# Mutating a nanobody against a bacterial RelE-like toxin

The target was a bacterial RelE-like cytotoxic translational repressor of a toxin-antitoxin stability system.

Target sequence: MAYTSTVKYAPMSLVEMPEFTERAEELLSEEQCYELLTHIAQNPECGDVMPGTGGVRKLRWALAGKGKRGGARVIYYYHDRHMPILLITMYPKSAKRDLSQAEKNELKKLMPVLVTTYKSRRRGER

Starting nanobody, numbered sequentially along the chain: QVQLQESGGGLVQPGGSLRLSCTASESLSSLHKVGWYRQISGKERELVARIGIFTGRTDYSDSVKGRFTITRDNTKNTVYLQMNSLKRGDTAVYYCNAVRLRFTYSEDIWGQGTQVTVSS

Here is the predicted structure of the unmutated complex.
């Protein structure tokens, strides 16, 4: 699902990958999800780049009145302003400390493919 | 590569109880939802009970509400189905199912099934 907000500065479009959609629905109310998505769309570099992932970012996000210590991790990819931000997954800190090395390796292989595929579709179609 | 192993099926009299176990070969934290489906002879598989791994939220079919309870033990990578007040209509093969999320798709993983027979 693509998400776009209108502000004075051209906000980033968002695309939810299937895992993110399922996790966000499980962990967030509709209003909380809107707040998260708006924040990322307005601040695409707010998360820290995760080593070994090809540029995937991890954002710490507060859940239901909990501080950042009790919050969630939001995993997303920001390439540049010409491509939507890819929302990859989300998990509560209490259930998962970090992505496994296998998951990080998978992301490292996947992100260049998605960038190339997106840019090829734009050139070939539009 | 997640494997699911069911146990606890068997023969029981009406009104009796059984507890099914489903043990995953990996941490439950790698899974989204784990639950039980059953296949009554001549019918399609139907949901019995399901638990969300991160939230603990449960979902039950109407036919088992109040009689069956699903729980999890993350330290044993195991999900349990406590079946009380069993009826002849509960006779079925019970399958453990797990939903594993991959970044671009979801995957259903199935156990081999365990027979529950409620004797007449």
């Amino acid at each position: 699902m693509a998400y776009t907000s209108t502000v004075k500065y051209a906000p980033m479009s968002l695309v939810e990958m299937p895992e993110f959609t399922e996790r966000a629905e499980e962990l967030l109310s509709e209003e909380q999800c809107y707040e998260l998505l708006t924040h990322i769309a307005q601040n695409p570099e707010c998360g820290d780049v995760m080593p070994g992932t090809g540029g995937v970012r991890k954002l710490r996000w507060a859940l239901a009145g909990k501080g950042k210590r009790g919050g969630a991790r939001v995993i997303y990819y920001y390439h540049d302003r010409h491509m939507p931000i890819l929302l990859i997954t989300m998990y509560p800190k209490s259930a998962k400390r970090d992505l496994s090395q296998a998951e990080k390796n998978e992301l490292k292989k996947l992100m260049p493919v998605l960038v190339t595929t997106y840019k090829s579709r734009r050139r070939g179609e539009r | 590569q997640v494997q699911l192993q069911e146990s606890g099926g068997g023969l029981v009299q009406p009104g009796g109880s059984l507890r099914l176990s489903c043990t995953a070969s990996e941490s439950l934290s790698s899974l989204h939802k784990v639950g039980w489906y059953r296949q009554i002879s001549g019918k399609e598989r139907e949901l019995v009970a399901r638990i969300g791994i991160f939230t603990g939220r449960t979902d039950y079919s109407d036919s088992v509400k109040g009689r069956f309870t699903i729980t999890r033990d993350n330290t044993k990578n195991t999900v349990y189905l406590q079946m009380n007040s069993l009826k002849r209509g509960d006779t079925a093969v019970y399958y453990c199912n797990a939903v594993r999320l991959r970044f671009t798709y979801s995957e259903d993983i199935w156990g081999q099934g365990t027979q529950v027979t409620v004797s007449s």

Every structure and outcome here was predicted by computation, and none came from an assay.

## Step 1: H32Y/F103R

The H32Y/F103R variant was predicted to be a weaker binder than its parent, the starting design. It put a larger aromatic ring in CDR1 and a positive charge in place of a CDR3 ring. Neither design had a reliable pose, so contacts could not explain the difference.

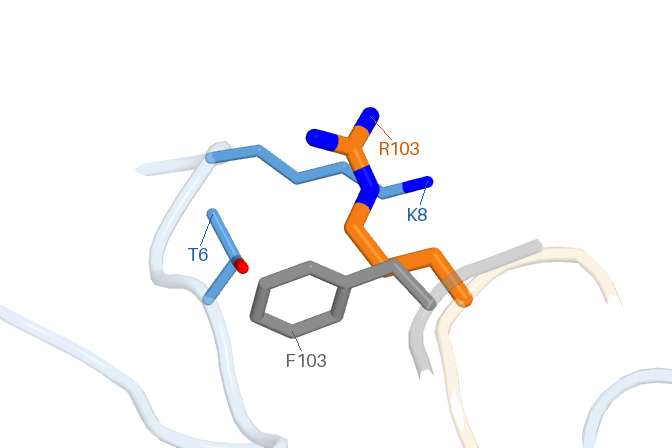
F103R near target T6 and K8, with the parent laid onto the variant's pose, the old side chain gray, the new one orange and target residues blue. Here and below, any dashes link polar atoms that lie close in one sampled model; the text counts only contacts that most of the models share.

## Step 2: F54M/T55N/R102K/F103G

These four mutations likely made a poorer binder than the parent. They removed an aromatic ring from each of CDR2 and CDR3, alongside two milder polar swaps. The binding mode remained uncertain, and no single mutation could be blamed.

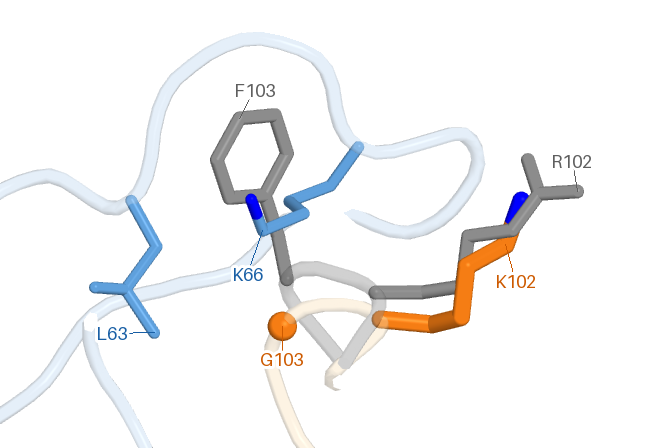
R102K and F103G near target L63 and K66, with the parent laid onto the variant's pose.

## Step 3: F54Y/L101N/F103S

Predicted binding under F54Y/L101N/F103S was impaired. The CDR2 ring gained a hydroxyl, and two hydrophobic CDR3 residues became small and polar. Losing nonpolar surface may have mattered, but there was no dependable pose to check this against.

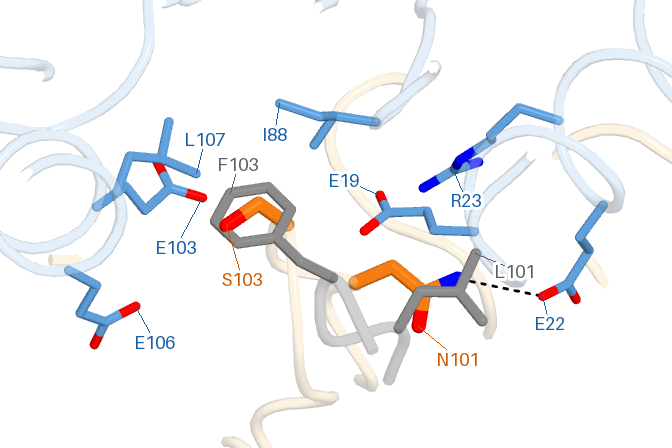
L101N and F103S with target E19, E22, R23, I88, E103, E106 and L107.

## Step 4: G52S/L101F/F103Y/T104R

This variant was modelled as a weaker binder than the parent. It added a side chain at CDR2 position 52 and enlarged three CDR3 residues. Again the nanobody found no convincing placement, leaving the cause open.

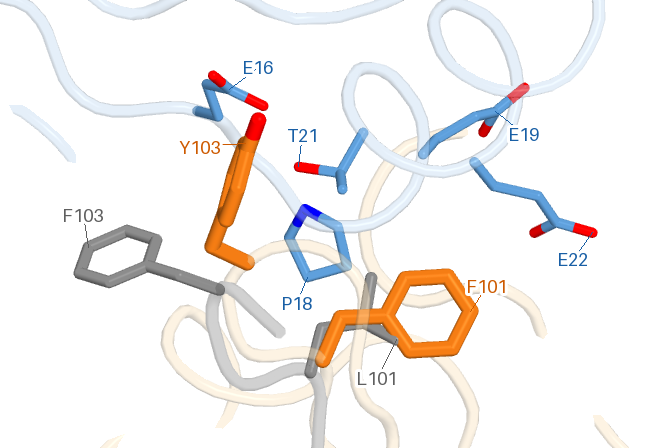
L101F and F103Y near target E16, P18, E19, T21 and E22, with the parent laid onto the variant's pose.

## Step 5: H32F

H32F alone likely gave a poorer binder than the parent. Phenylalanine kept a ring in CDR1 but gave up histidine's ability to hydrogen bond. With both poses uncertain, the loss could not be tied to a contact, and the starting design remained the parent.

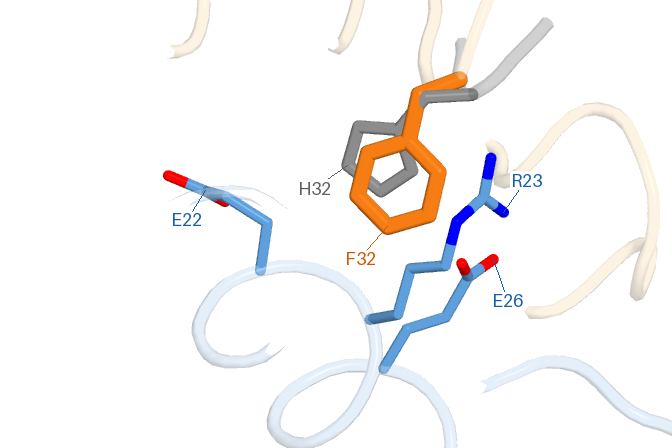
H32F with target E22, R23 and E26.

## Step 6: S106K

Predicted binding under S106K was improved, and a well-defined pose emerged. The new CDR3 lysine lay against target E22 and formed a salt bridge with it. E22 shares an acidic helical stretch with target E19, E25 and E26, so a long, positive side chain plausibly helped fix the nanobody there. S106K was carried forward.

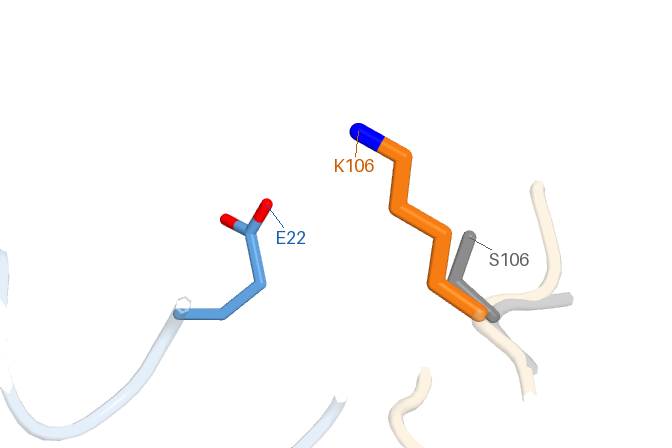
S106K with target E22.

## Step 7: T55S

The T55S variant was predicted to be no different from the parent in binding. In CDR2, both threonine and serine rested against target E26 and hydrogen bonded to it through side chain and backbone. The hydroxyl appeared sufficient and the methyl group dispensable. The parent kept T55.

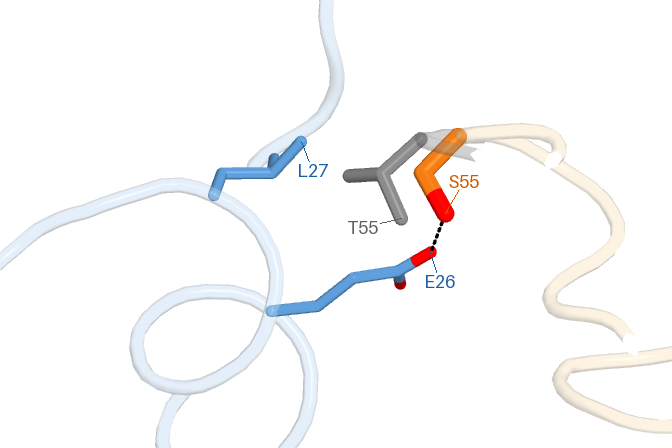
T55S with target E26 and L27.

## Step 8: H32F/F54L

H32F/F54L likely made a better binder than the parent. Binder H32 had packed against target E22 and E26 and hydrogen bonded to R23 and E26. F32 gave up those bonds but lay against all three residues, whose aliphatic stems can support a ring. Binder F54 had touched target R23, Y91, P92 and A95, whereas L54 reached only A95.

Both mutations were kept, though neither could take the credit alone. Since H32F had fared worse in step 5, its effect may have depended on K106 or L54.

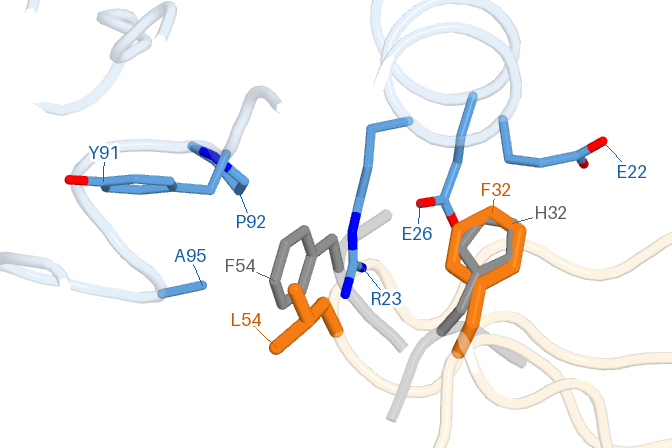
H32F and F54L with target E22, R23, E26, Y91, P92 and A95.

## Step 9: K33R/F103L/T104L

Predicted binding under K33R/F103L/T104L was severely impaired. Binder F103 had made a backbone hydrogen bond to target E19 and packed against I88, E103, E106, L107 and L110. L103 retained only target E106 and L107, while L104 added target M17 to its existing L110 contact.

In CDR1, K33 had only grazed target E26, and R33 formed a salt bridge with E22. Binder R57 also gained a hydrogen bond to the target's E25 backbone. These gains did not rescue the variant. Losing the ring at 103 was a plausible cause, although it was not isolated.

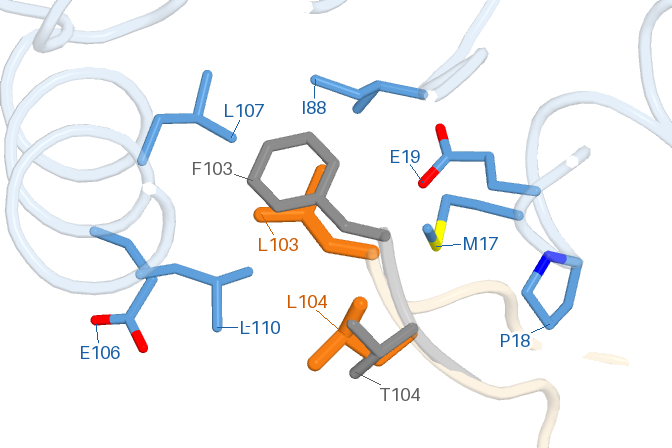
F103L and T104L with target M17, P18, E19, I88, E106, L107 and L110.

## Step 10: L54D/R102T/Y105A

The L54D/R102T/Y105A variant was predicted to be a stronger binder than the parent. Binder position 54 traded its contact with target A95 for a salt bridge to R23, a basic residue amid the helix's glutamates. The CDR3 changes trimmed side chains that had made little contact: position 102 still brushed target E19 but no longer E106, and 105 still brushed P18. The new charge pair was the likeliest explanation, but all three mutations came together and all were kept.

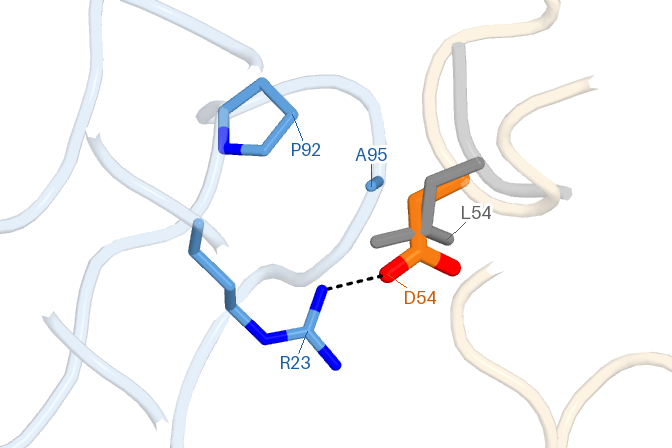
L54D with target R23, P92 and A95.

## Step 11: G52K/K106N

G52K/K106N likely made a far poorer binder than the parent, and the defined pose disappeared. Asparagine could not keep the salt bridge from binder K106 to target E22, which fitted the gain in step 6. Binder G52 had sat just within reach of target E26, so a lysine there may also have crowded the interface despite its complementary charge.

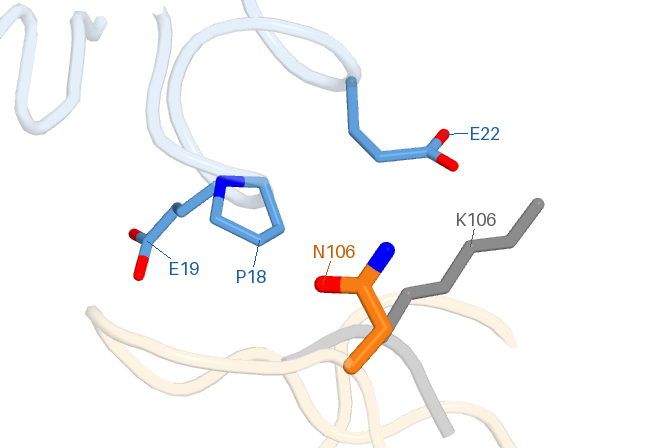
K106N with target P18, E19 and E22.

## Step 12: L101H

Predicted binding under L101H was impaired. In CDR3, leucine had packed against target E19, E22 and R23. Histidine kept the E19 contact and hydrogen bonded to E22 but lost the other packing. Elsewhere, binder D54 gained contact with target P92, and binder K33 lost its contact with E26. Covering the stems of these charged residues seemed more useful than adding one polar bond, and L101 stayed.

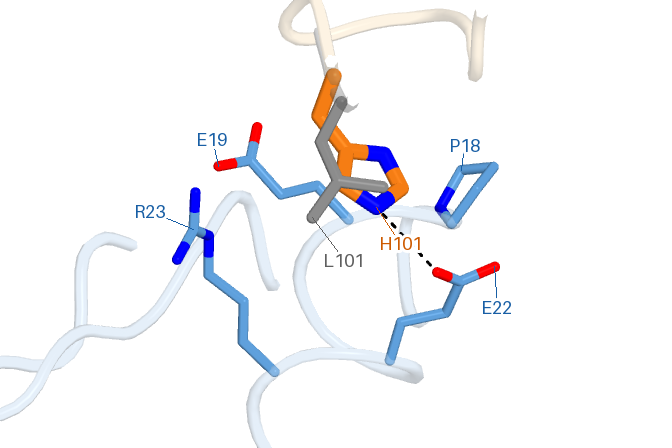
L101H with target P18, E19, E22 and R23.

## Step 13: R100K

The R100K variant was modelled as binding about as well as the parent. Neither residue at this CDR3 position made a lasting contact with the target, and the charge was conserved. Binder K33 again lost its packing against target E26, suggesting that this contact mattered little. R100 was retained.

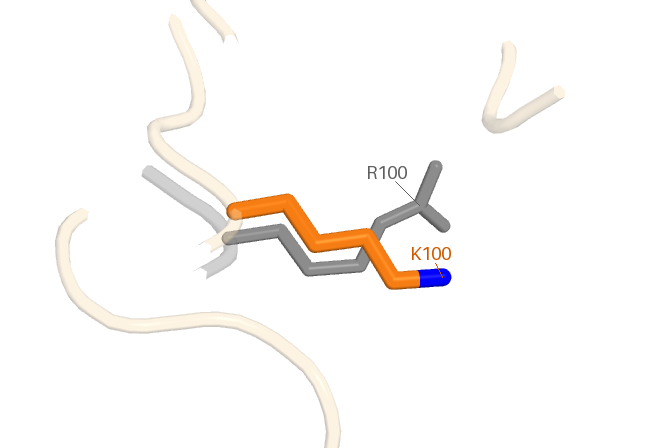
R100K, with no target residue close enough to be drawn.

## Step 14: K33R/D54E/T102H/F103Y

These four mutations likely produced a better binder than the parent. Binder position 33 exchanged packing on target E26 for a salt bridge with E22, and E54 preserved the bridge to R23. Where binder T102 had skimmed target E19, H102 packed against target E106 and hydrogen bonded to it.

Binder Y103 kept a ring against target I88, E106, L107 and L110. It lost target T89 and E103 but made backbone hydrogen bonds with E19. Binder R57 gained contact with target E26 and a bond to the E25 backbone, and binder T104 reached target L114.

All four were carried forward, with their shares of the gain unresolved. K33R and F103Y had each appeared in a weaker combination, so those earlier results had not ruled them out.

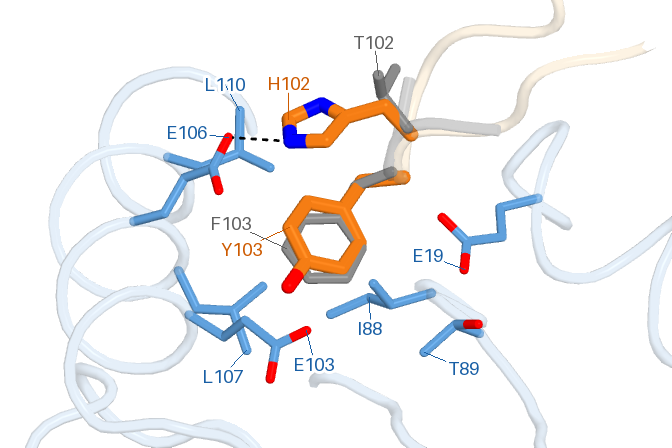
T102H and F103Y with target E19, I88, T89, E103, E106, L107 and L110.

## Step 15: F32A/H102Y/Y103E

Predicted binding under F32A/H102Y/Y103E was greatly impaired, and no reliable pose remained. Alanine removed the ring covering target E22, R23 and E26, and tyrosine replaced the histidine bonded to target E106. Glutamate at binder position 103 put a negative charge where a ring had met hydrophobic residues, close to target E19 and E106. Any of these could have contributed.

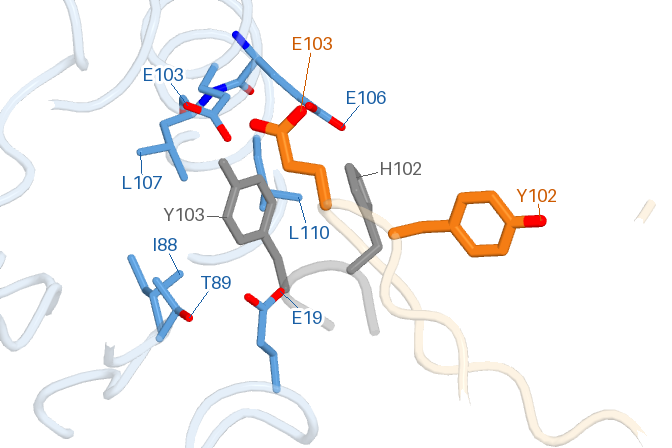
H102Y and Y103E, laid onto the parent's pose, with target E19, I88, T89, E103, E106, L107 and L110.

## Step 16: F32I/R57K/H102K/K106M

This variant was predicted to be a much weaker binder than the parent, and its placement became uncertain. It replaced the flat F32 ring, the R57 side chain bonded to the target's E25 and E26 backbone, and the H102 ring against target E106. Methionine at binder position 106 was long like lysine but could not form a salt bridge with target E22. As in step 11, losing that charge accompanied losing the pose, though other mutations confounded both cases.

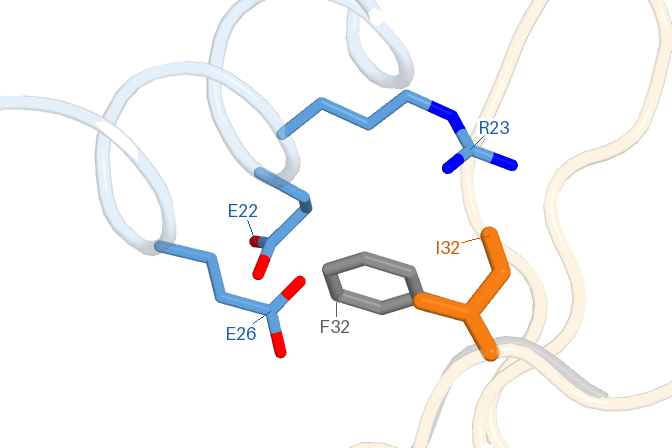
F32I, laid onto the parent's pose, with target E22, R23 and E26.

## Step 17: T104Y

T104Y alone likely made a far poorer binder than the parent. Threonine had fitted against target M17 and L114, whereas tyrosine packed on L110 instead. Binder Y103 picked up packing with target E19 and T89, but binder H102 lost both its hydrogen bond and its packing with target E106. The bulky ring probably shifted CDR3 and disturbed its neighbours, so T104 stayed.

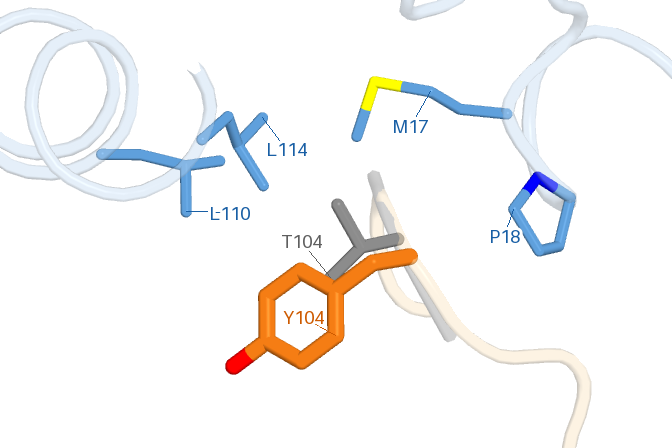
T104Y with target M17, P18, L110 and L114.

## The resulting design

The best design came from step 14. It differed from the start by H32F/K33R/F54E/R102H/F103Y/Y105A/S106K, had a confidently modelled interface and was predicted to bind far better.

Final sequence: QVQLQESGGGLVQPGGSLRLSCTASESLSSLFRVGWYRQISGKERELVARIGIETGRTDYSDSVKGRFTITRDNTKNTVYLQMNSLKRGDTAVYYCNAVRLHYTAKEDIWGQGTQVTVSS

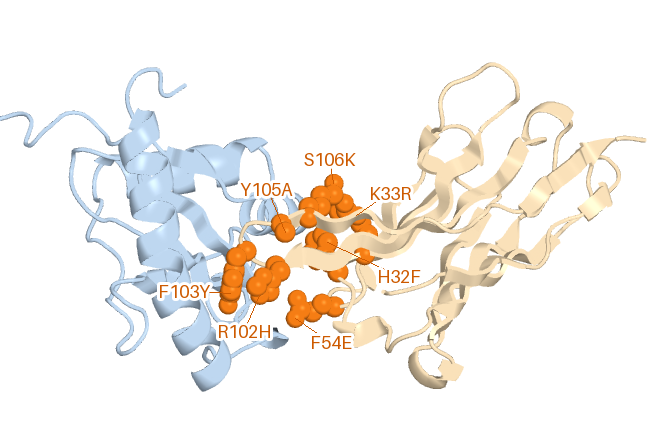
The whole final complex, with the target pale blue, the binder pale orange and the side chains that differ from the start as orange spheres.

## What the predictions favored for this target

Along the target helix carrying E19 to E26, the predictions favored matched charges together with nonpolar cover. Binder K106, the only mutation to improve predicted binding on its own, paired with target E22, as did R33. An acidic residue at binder position 54 met target R23. Binder F32 and L101 covered the stems of the helix's charged side chains, while R57 and a small hydroxyl residue at 55 held the region around target E26.

On the more hydrophobic surface, the favored designs placed an aromatic ring at binder position 103 against target I88, L107 and L110. It was flanked by H102, bonded to target E106, and a compact T104 against target M17 and L114.

The clearest things to avoid were a bulky ring at binder position 104 and histidine in place of L101. Combinations that removed the charge at 106, removed the ring at 32 or 103, or enlarged G52 were also disfavored, although those effects were not isolated.